Student: How does a nanobody grip a surface where greasy side chains lie beside acidic ones, when burying the first is favorable and burying the second without a partner is costly? The target is a type II toxin-antitoxin system VapC family toxin from Actinomycetota.

Target sequence: MARTLDEGRLILNPVVYSEVSVGFASIESLDEALPPEDYEREDVPFEAAFLAGKAFLAYRKRGGEKRSPLPDFFIGAHAAVRKYRLLTRDTTRYRAYFPTVELIAP

Starting nanobody: QVQLVESGGGLVRPGGSLRLSCAASGSISLILGSGWYRQAPGKQRELVARITVVGKTAYADSVKGRFTISRDNAKNAVYLQMNSLKPEDTAVYYCNALIKGDPYELYWGQGTQVTVSS

A model of the two together, with the target as the first chain:
């Protein structure tokens, strides 16, 4: 999973929240694990949504098989637009489509 | 699969110290956050301390100033240093960790007993 990191802040967007939510039975239990005090919530800006679409177009032109924008494109685009660093171990796609985004591997 | 194993529990006199360890094994991608919880007999499990992937911590009021949570990313381990222990700290202590996978999952350890008595 990718998260945005700026000056020690942890930024979650709805796409990341959704990915984490798969393992939780209730919003209450998820909010206990990801409290807003520690994990700041920020919507994906429309500029980032547009950039995610352009990244997806490039992905399809390179032979990508997915038929809709991948979550990673929204996550990467959010970081690119806001100039956040991404905390991730899965670097290949972000380097390919968002090369200006600094990646922090744990 | 990922397993969390707690260790370091035991019997200690009031005023003593213990250091709990929570080691994650298996294929570990990213620990998003982790915490220590405790449950005394007949009581609900309660948060003791939590720590985020960037080291931000939070503590229950009952342990502030006495307990310290820390993490070692290289070892995929989380620690709880417990000082100035009191009889009311007696409980089974559990660690958890929210770990990136497909899907993300919250893992719990099986617990380690801490007993504080004379």
């Amino acid at each position: 999973m990718a998260r945005t990191l700026d000056e020690g802040r942890l930024i979650l967007n709805p796409v990341v929240y959704s990915e984490v939510s798969v393992g939780f039975a209730s919003i209450e239990s998820l909010d206990e694990a990801l409290p807003p005090e520690d994990y700041e919530r920020e919507d994906v800006p429309f500029e980032a949504a547009f950039l995610a679409g352009k990244a997806f177009l490039a992905y399809r032109k390179r032979g990508g098989e997915k038929r809709s924008p991948l979550p990673d494109f929204f996550i990467g685009a959010h970081a690119a637009v806001r100039k956040y660093r991404l905390l991730t171990r899965d670097t290949t796609r972000y380097r390919a489509y968002f090369p200006t985004v600094e990646l922090i591997a744990p | 699969q990922v397993q969390l194993v707690e260790s370091g529990g035991g019997l200690v006199r009031p005023g003593g110290s213990l250091r709990l360890s929570c080691a994650a094994s298996g294929s570990i991608s990213l620990i998003l956050g982790s915490g220590w919880y405790r449950q005394a007999p007949g009581k609900q499990r309660e948060l003791v301390a939590r720590i985020t992937v960037v080291g931000k911590t939070a503590y229950a009021d009952s342990v502030k100033g006495r307990f310290t949570i820390s993490r070692d990313n290289a070892k995929n381990a989380v620690y709880l240093q417990m000082n100035s222990l009191k009889p009311e700290d007696t409980a089974v202590y559990y660690c958890n960790a929210l770990i990136k996978g497909d899907p993300y999952e919250l893992y719990w350890g099986q617990g380690t007993q801490v007993t504080v008595s004379s």

Tutor: It has to match the chemistry patch by patch. Every structure and binding effect here is a computer prediction, with nothing measured. Replacements are always in the binder, and numbering runs sequentially along each chain, without an antibody scheme.

Student: The first candidate combines R50H and Y104I. In CDR2, R50 rests on target P35 and forms a salt bridge with D38, while Y104 in CDR3 lies against target M1, E19 and V20.

Tutor: The pair is predicted to destabilize the complex greatly, and no reliable pose emerges. Losing a positive charge and a broad ring could each matter, but their effects cannot be separated here.

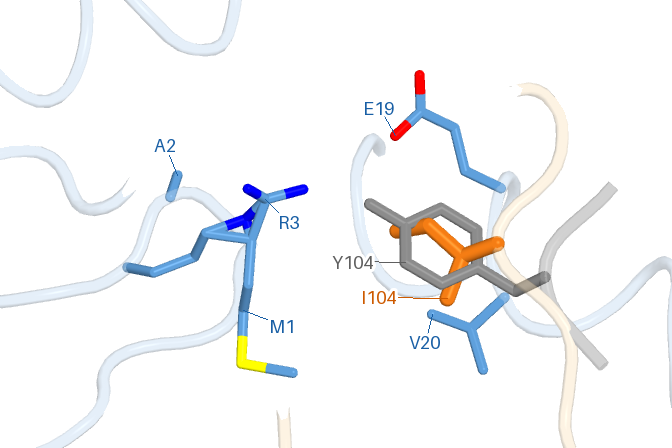
Y104I near target M1, E19 and V20, with the old side chain gray, the new one orange and target residues blue. These views use one predicted model apiece and draw its polar contacts as dashes; only those that persist from model to model count as bonds in the text.

Student: What about K100Y with Y104W? K100, in CDR3, has no lasting contact with the target, and Y104 has the partners just described.

Tutor: Predicted binding is about the same, so the starting sequence remains the working design. Y100 meets target T88, R89 and P106 and hydrogen-bonds to the R89 backbone, while W104 touches target M1, V16, V20 and L34. However, binder L32 and L98 lose some packing, which may cancel the gains.

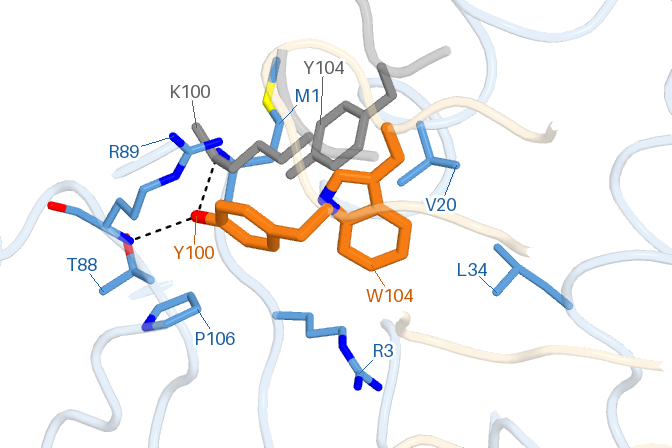
Y104W and K100Y with target M1, V20, L34, T88, R89 and P106.

Student: And Y104I alone, taking the ring away from target M1, E19 and V20?

Tutor: This candidate is less likely to bind, by the model, and has no dependable placement. Isoleucine is hydrophobic but short and branched, so greasiness alone seems insufficient. The larger drop in the first candidate suggests that R50H adds its own cost.

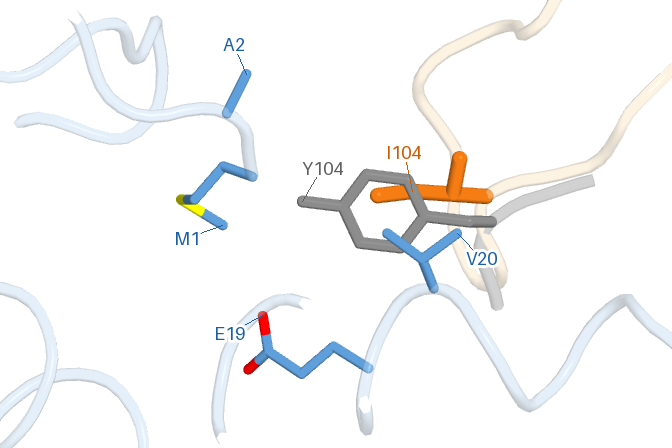
Y104I beside target M1, A2, E19 and V20.

Student: Next come K56R and Y104H. Besides changing that tyrosine, this replaces a CDR2 lysine that packs and pairs with target D38 and hydrogen-bonds to the E37 backbone.

Tutor: The model makes binding far less likely and cannot settle on a pose. Histidine is a smaller, more polar ring that may cover the patch poorly, though the pair does not isolate it.

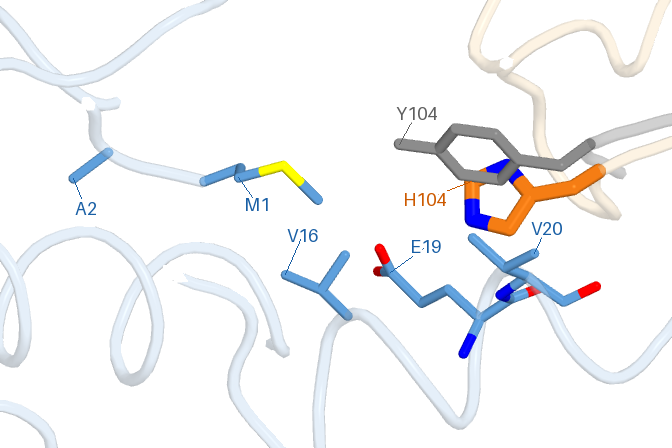
Y104H near target M1, V16, E19 and V20.

Student: Suppose L32V accompanies Y104L. L32, in CDR1, touches target M1, L34 and Y39 and makes a backbone hydrogen bond to Y39. Y104 shares the M1 contact.

Tutor: A large destabilization is predicted, with no trustworthy arrangement of the chains. Both side chains shrink, which plausibly leaves the hydrophobic surface underfilled.

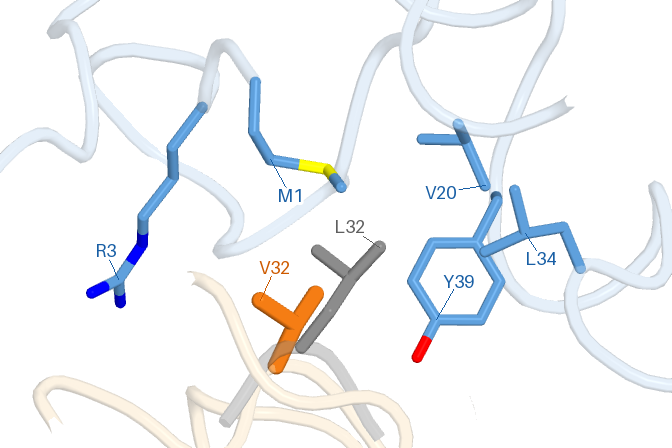
L32V among target M1, V20, L34 and Y39.

Student: How do L30I and Y104M fare? Binder L30, in CDR1, leans on target P106, and methionine would take the tyrosine's place by target V20.

Tutor: They leave the nanobody much less likely to bind, by the model, and its position uncertain. A flexible methionine may be a poor substitute for a flat ring, but the altered branching at binder position 30 could also contribute.

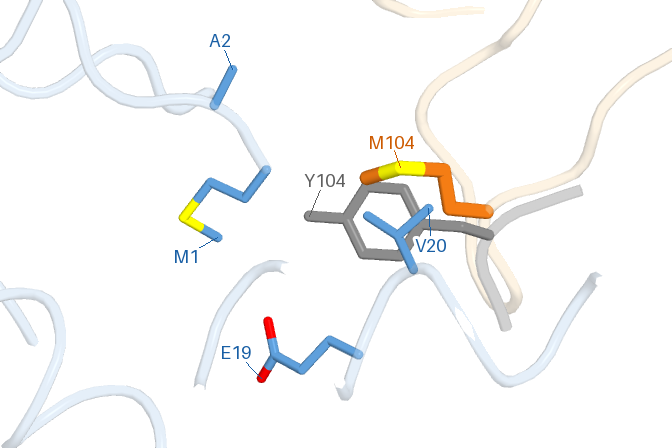
Y104M next to target M1, A2, E19 and V20.

Student: Now L98F with Y104K. L98, in CDR3, sits against target V20, F24 and L34, sharing V20 with the tyrosine.

Tutor: These are predicted to destabilize the complex severely, and no convincing pose remains. Lysine might seem suited to target E19, but it puts charge beside nonpolar V20. Phenylalanine may also crowd its neighbors.

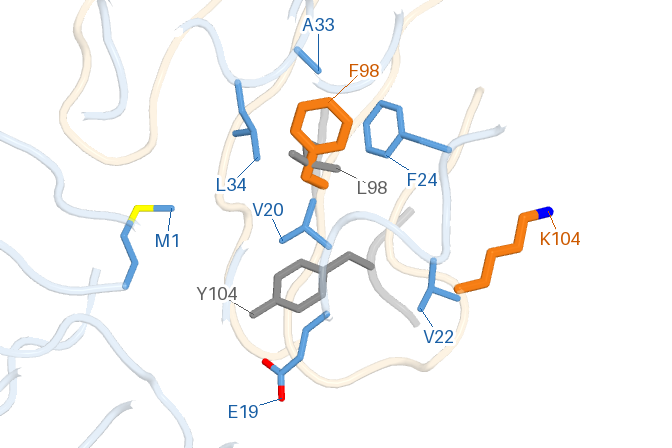
L98F and Y104K with target E19, V20, F24 and L34.

Student: What does K56R do by itself, given the lysine's contacts with target D38 and the E37 backbone?

Tutor: It makes little difference to predicted stability, and the working design stays. Arginine keeps the hydrogen bond to target E37, though the D38 contacts drop out. This points to histidine as the likelier culprit in the earlier K56R and Y104H pair.

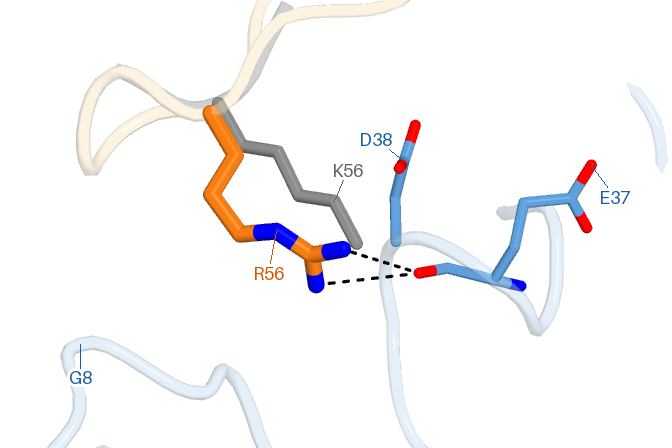
K56R near target G8, E37 and D38.

Student: Then there is L30F with Y104N, changing the leucine on target P106 and the tyrosine on target M1, E19 and V20.

Tutor: Binding becomes less likely, by the model, and there is no firm pose to inspect. Small, polar asparagine probably cannot replace the ring's packing. The effect of F30 alone is unknown.

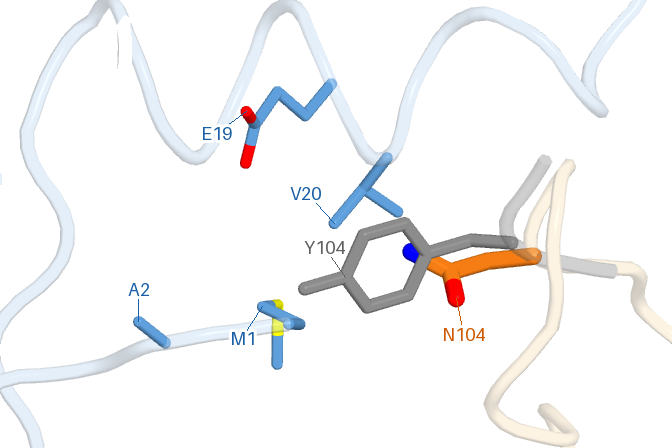
Y104N beside target M1, A2, E19 and V20.

Student: Consider L32K and L98R. Both leucines touch target L34, with L32 also reaching M1 and Y39, and L98 reaching V20 and F24.

Tutor: The predicted complex is greatly destabilized, without a credible pose. Although the target has acidic residues nearby, these positions face mostly nonpolar ones, where charges would likely lose water and find no partner.

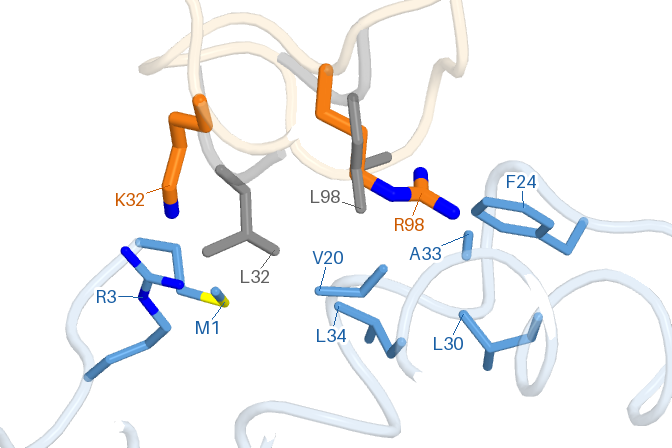
L32K and L98R, with the variant laid onto the earlier design's pose, near target V20, F24 and L34.

Student: What happens with Y104W alone, at that same patch of target M1, E19 and V20?

Tutor: It is predicted to stabilize the complex, and this becomes the working design. Tryptophan keeps the same partners, so its broader ring presumably covers them more fully. That fits the poor showing of the smaller or nonaromatic replacements, and suggests K100Y offset the benefit earlier.

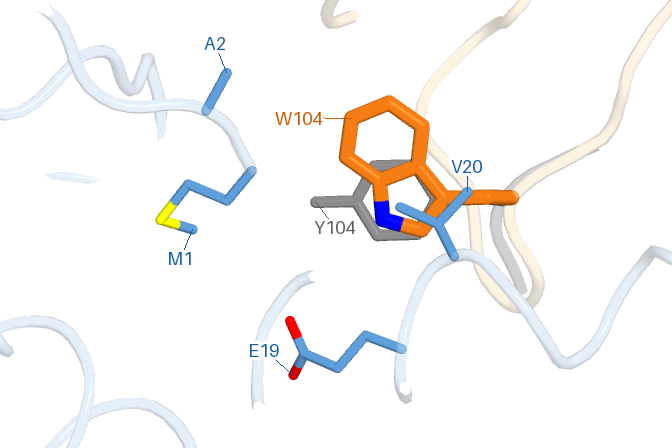
Y104W against target M1, A2, E19 and V20.

Student: With W104 in place, how about R50E? The arginine still lies on target P35 and pairs with D38.

Tutor: The candidate is far less likely to bind, by the model, which finds no clear placement for it. Reversing the charge probably turns attraction into repulsion near target E37 and D38.

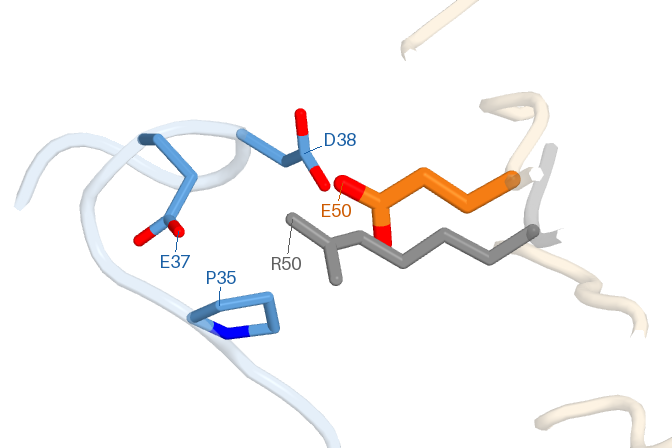
R50E near target P35, E37 and D38.

Student: Another candidate joins K56R to K100L. K56 holds target D38 and the E37 backbone, while K100 only grazes target M1.

Tutor: Together they are predicted to stabilize the complex, and both enter the working design. The pose shifts: L100 nestles against target L87, R89 and P106, and R56 forms a salt bridge with D38. Binder S29 now hydrogen-bonds to target R89 through its side chain instead of its backbone, and framework L47 meets target E32. Binder R50 loses its salt bridge, and L32 its packing on target Y39. Since K56R was neutral before, leucine's nonpolar fit is the likelier cause, but it is not tested alone.

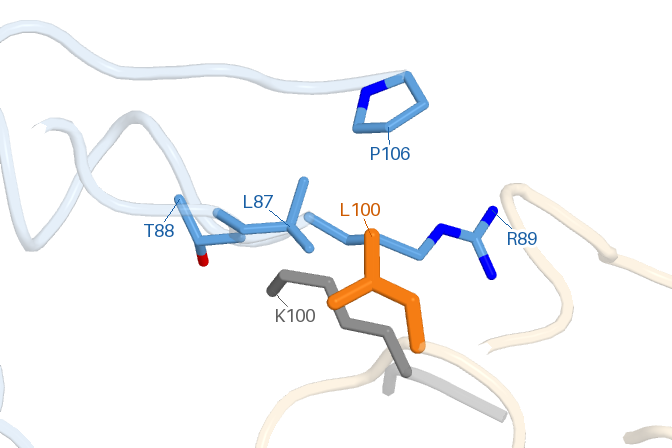
K100L with the old binder laid onto the new pose, beside target L87, T88, R89 and P106.

Student: And L32I? In this pose, L32 contributes just its backbone hydrogen bond to target Y39.

Tutor: By the model, that makes binding less likely, so leucine stays. Isoleucine keeps the bond and even adds packing on target Y39, but binder S29 loses its hydrogen bond to target R89. Branching close to the backbone may disturb CDR1, as it might with valine, though the contacts do not establish that.

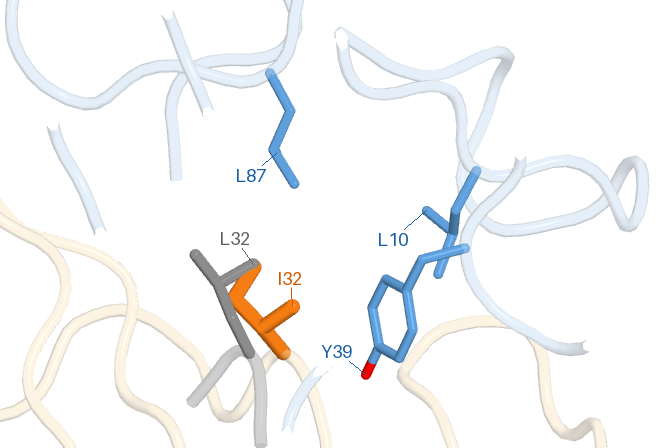
L32I with target L10, Y39 and L87.

Student: What of L100R, replacing the leucine on target L87, R89 and P106?

Tutor: The prediction is a less stable complex, and L100 is kept. Arginine merely brushes target D72, T88 and D90. The pose moves again, restoring binder R50's salt bridge and L32's packing but losing the contacts gained by S29 and L47. This spot seems to prefer a compact nonpolar side chain to a long charged one.

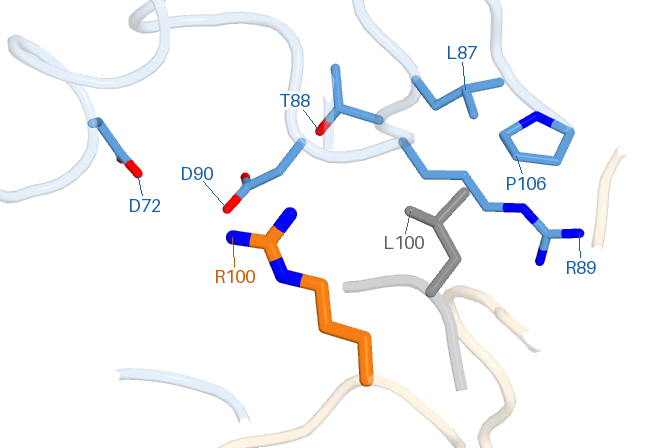
L100R near target D72, L87, T88, R89, D90 and P106.

Student: Take V54A with L106F. V54, in CDR2, touches target G8, and L106, in CDR3, rests on target G23 and F24.

Tutor: This candidate is more likely to bind, by the model, and both replacements are carried forward. A54 still touches target G8, while F106 spans target V20, F24 and L34. Binder W108 also reaches target F24, and L32 reaches L10, although binder S29, L98 and L100 give up some contacts. Fuller coverage of the hydrophobic patch is a plausible reason, but neither replacement can take sole credit.

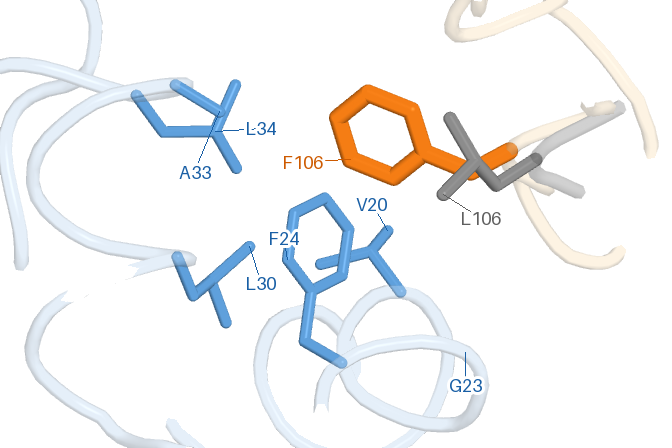
L106F among target V20, G23, F24 and L34.

Student: How does T52W turn out? T52, in CDR2, fits against target P35, D38 and Y39 and hydrogen-bonds to D38.

Tutor: It is predicted to destabilize the complex substantially and is not kept. Tryptophan touches the same residues but lacks the hydrogen bond. Binder V53 loses its backbone bond to target Y39, S27 loses a bond to target R89, and binder D102 comes close to the like-charged target D72. The bulky ring probably pushes the loops out of register.

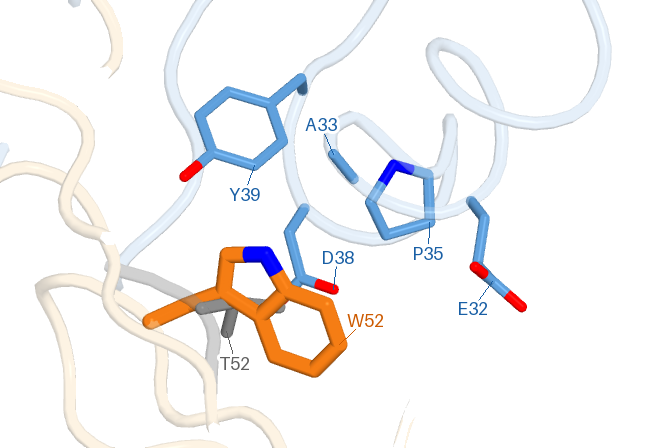
T52W with target E32, A33, P35, D38 and Y39.

Student: Which design is best overall?

Tutor: The one carrying V54A, K56R, K100L, Y104W and L106F. By the model, it is far more likely to bind than the starting nanobody, and its interface is confidently predicted.

Final sequence: QVQLVESGGGLVRPGGSLRLSCAASGSISLILGSGWYRQAPGKQRELVARITVAGRTAYADSVKGRFTISRDNAKNAVYLQMNSLKPEDTAVYYCNALILGDPWEFYWGQGTQVTVSS

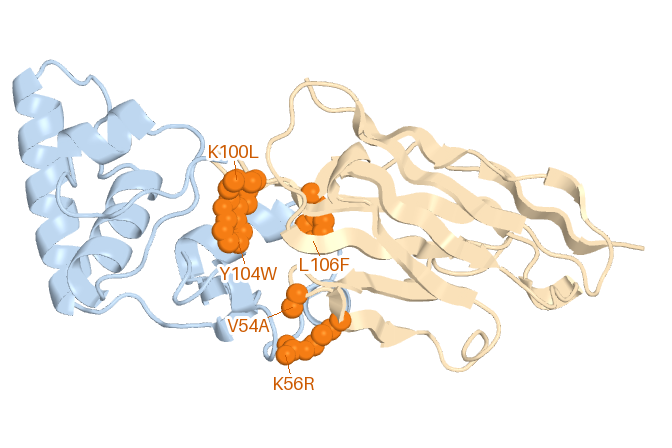
The whole final complex, with the target pale blue, the binder pale orange and side chains that differ from the start as orange spheres.

Student: So what does this target want from a binder?

Tutor: The predictions favor broad nonpolar coverage from CDR3. A large aromatic at binder position 104 has the clearest support, and W104 ends up against target L10, L12, V16 and V20. Beside it, binder L98, F106 and W108 together cover target V20, F24 and L34, while a compact hydrophobe at binder position 100 meets target L87 and P106.

Around that core, they favor leucine at binder position 32, a small hydrogen-bonding residue at 52, and positive side chains at 50 and 56 facing the acidic stretch from target E32 to D38. The modelled interface also includes backbone bonds from binder L32 and V53 to target Y39, and hydrogen bonds from binder S27 and D102 to the loop around target R89.

They disfavor smaller or nonaromatic residues at binder position 104, an acid at 50, bulk at 52, isoleucine at 32, arginine at 100, and charges introduced together at 32 and 98.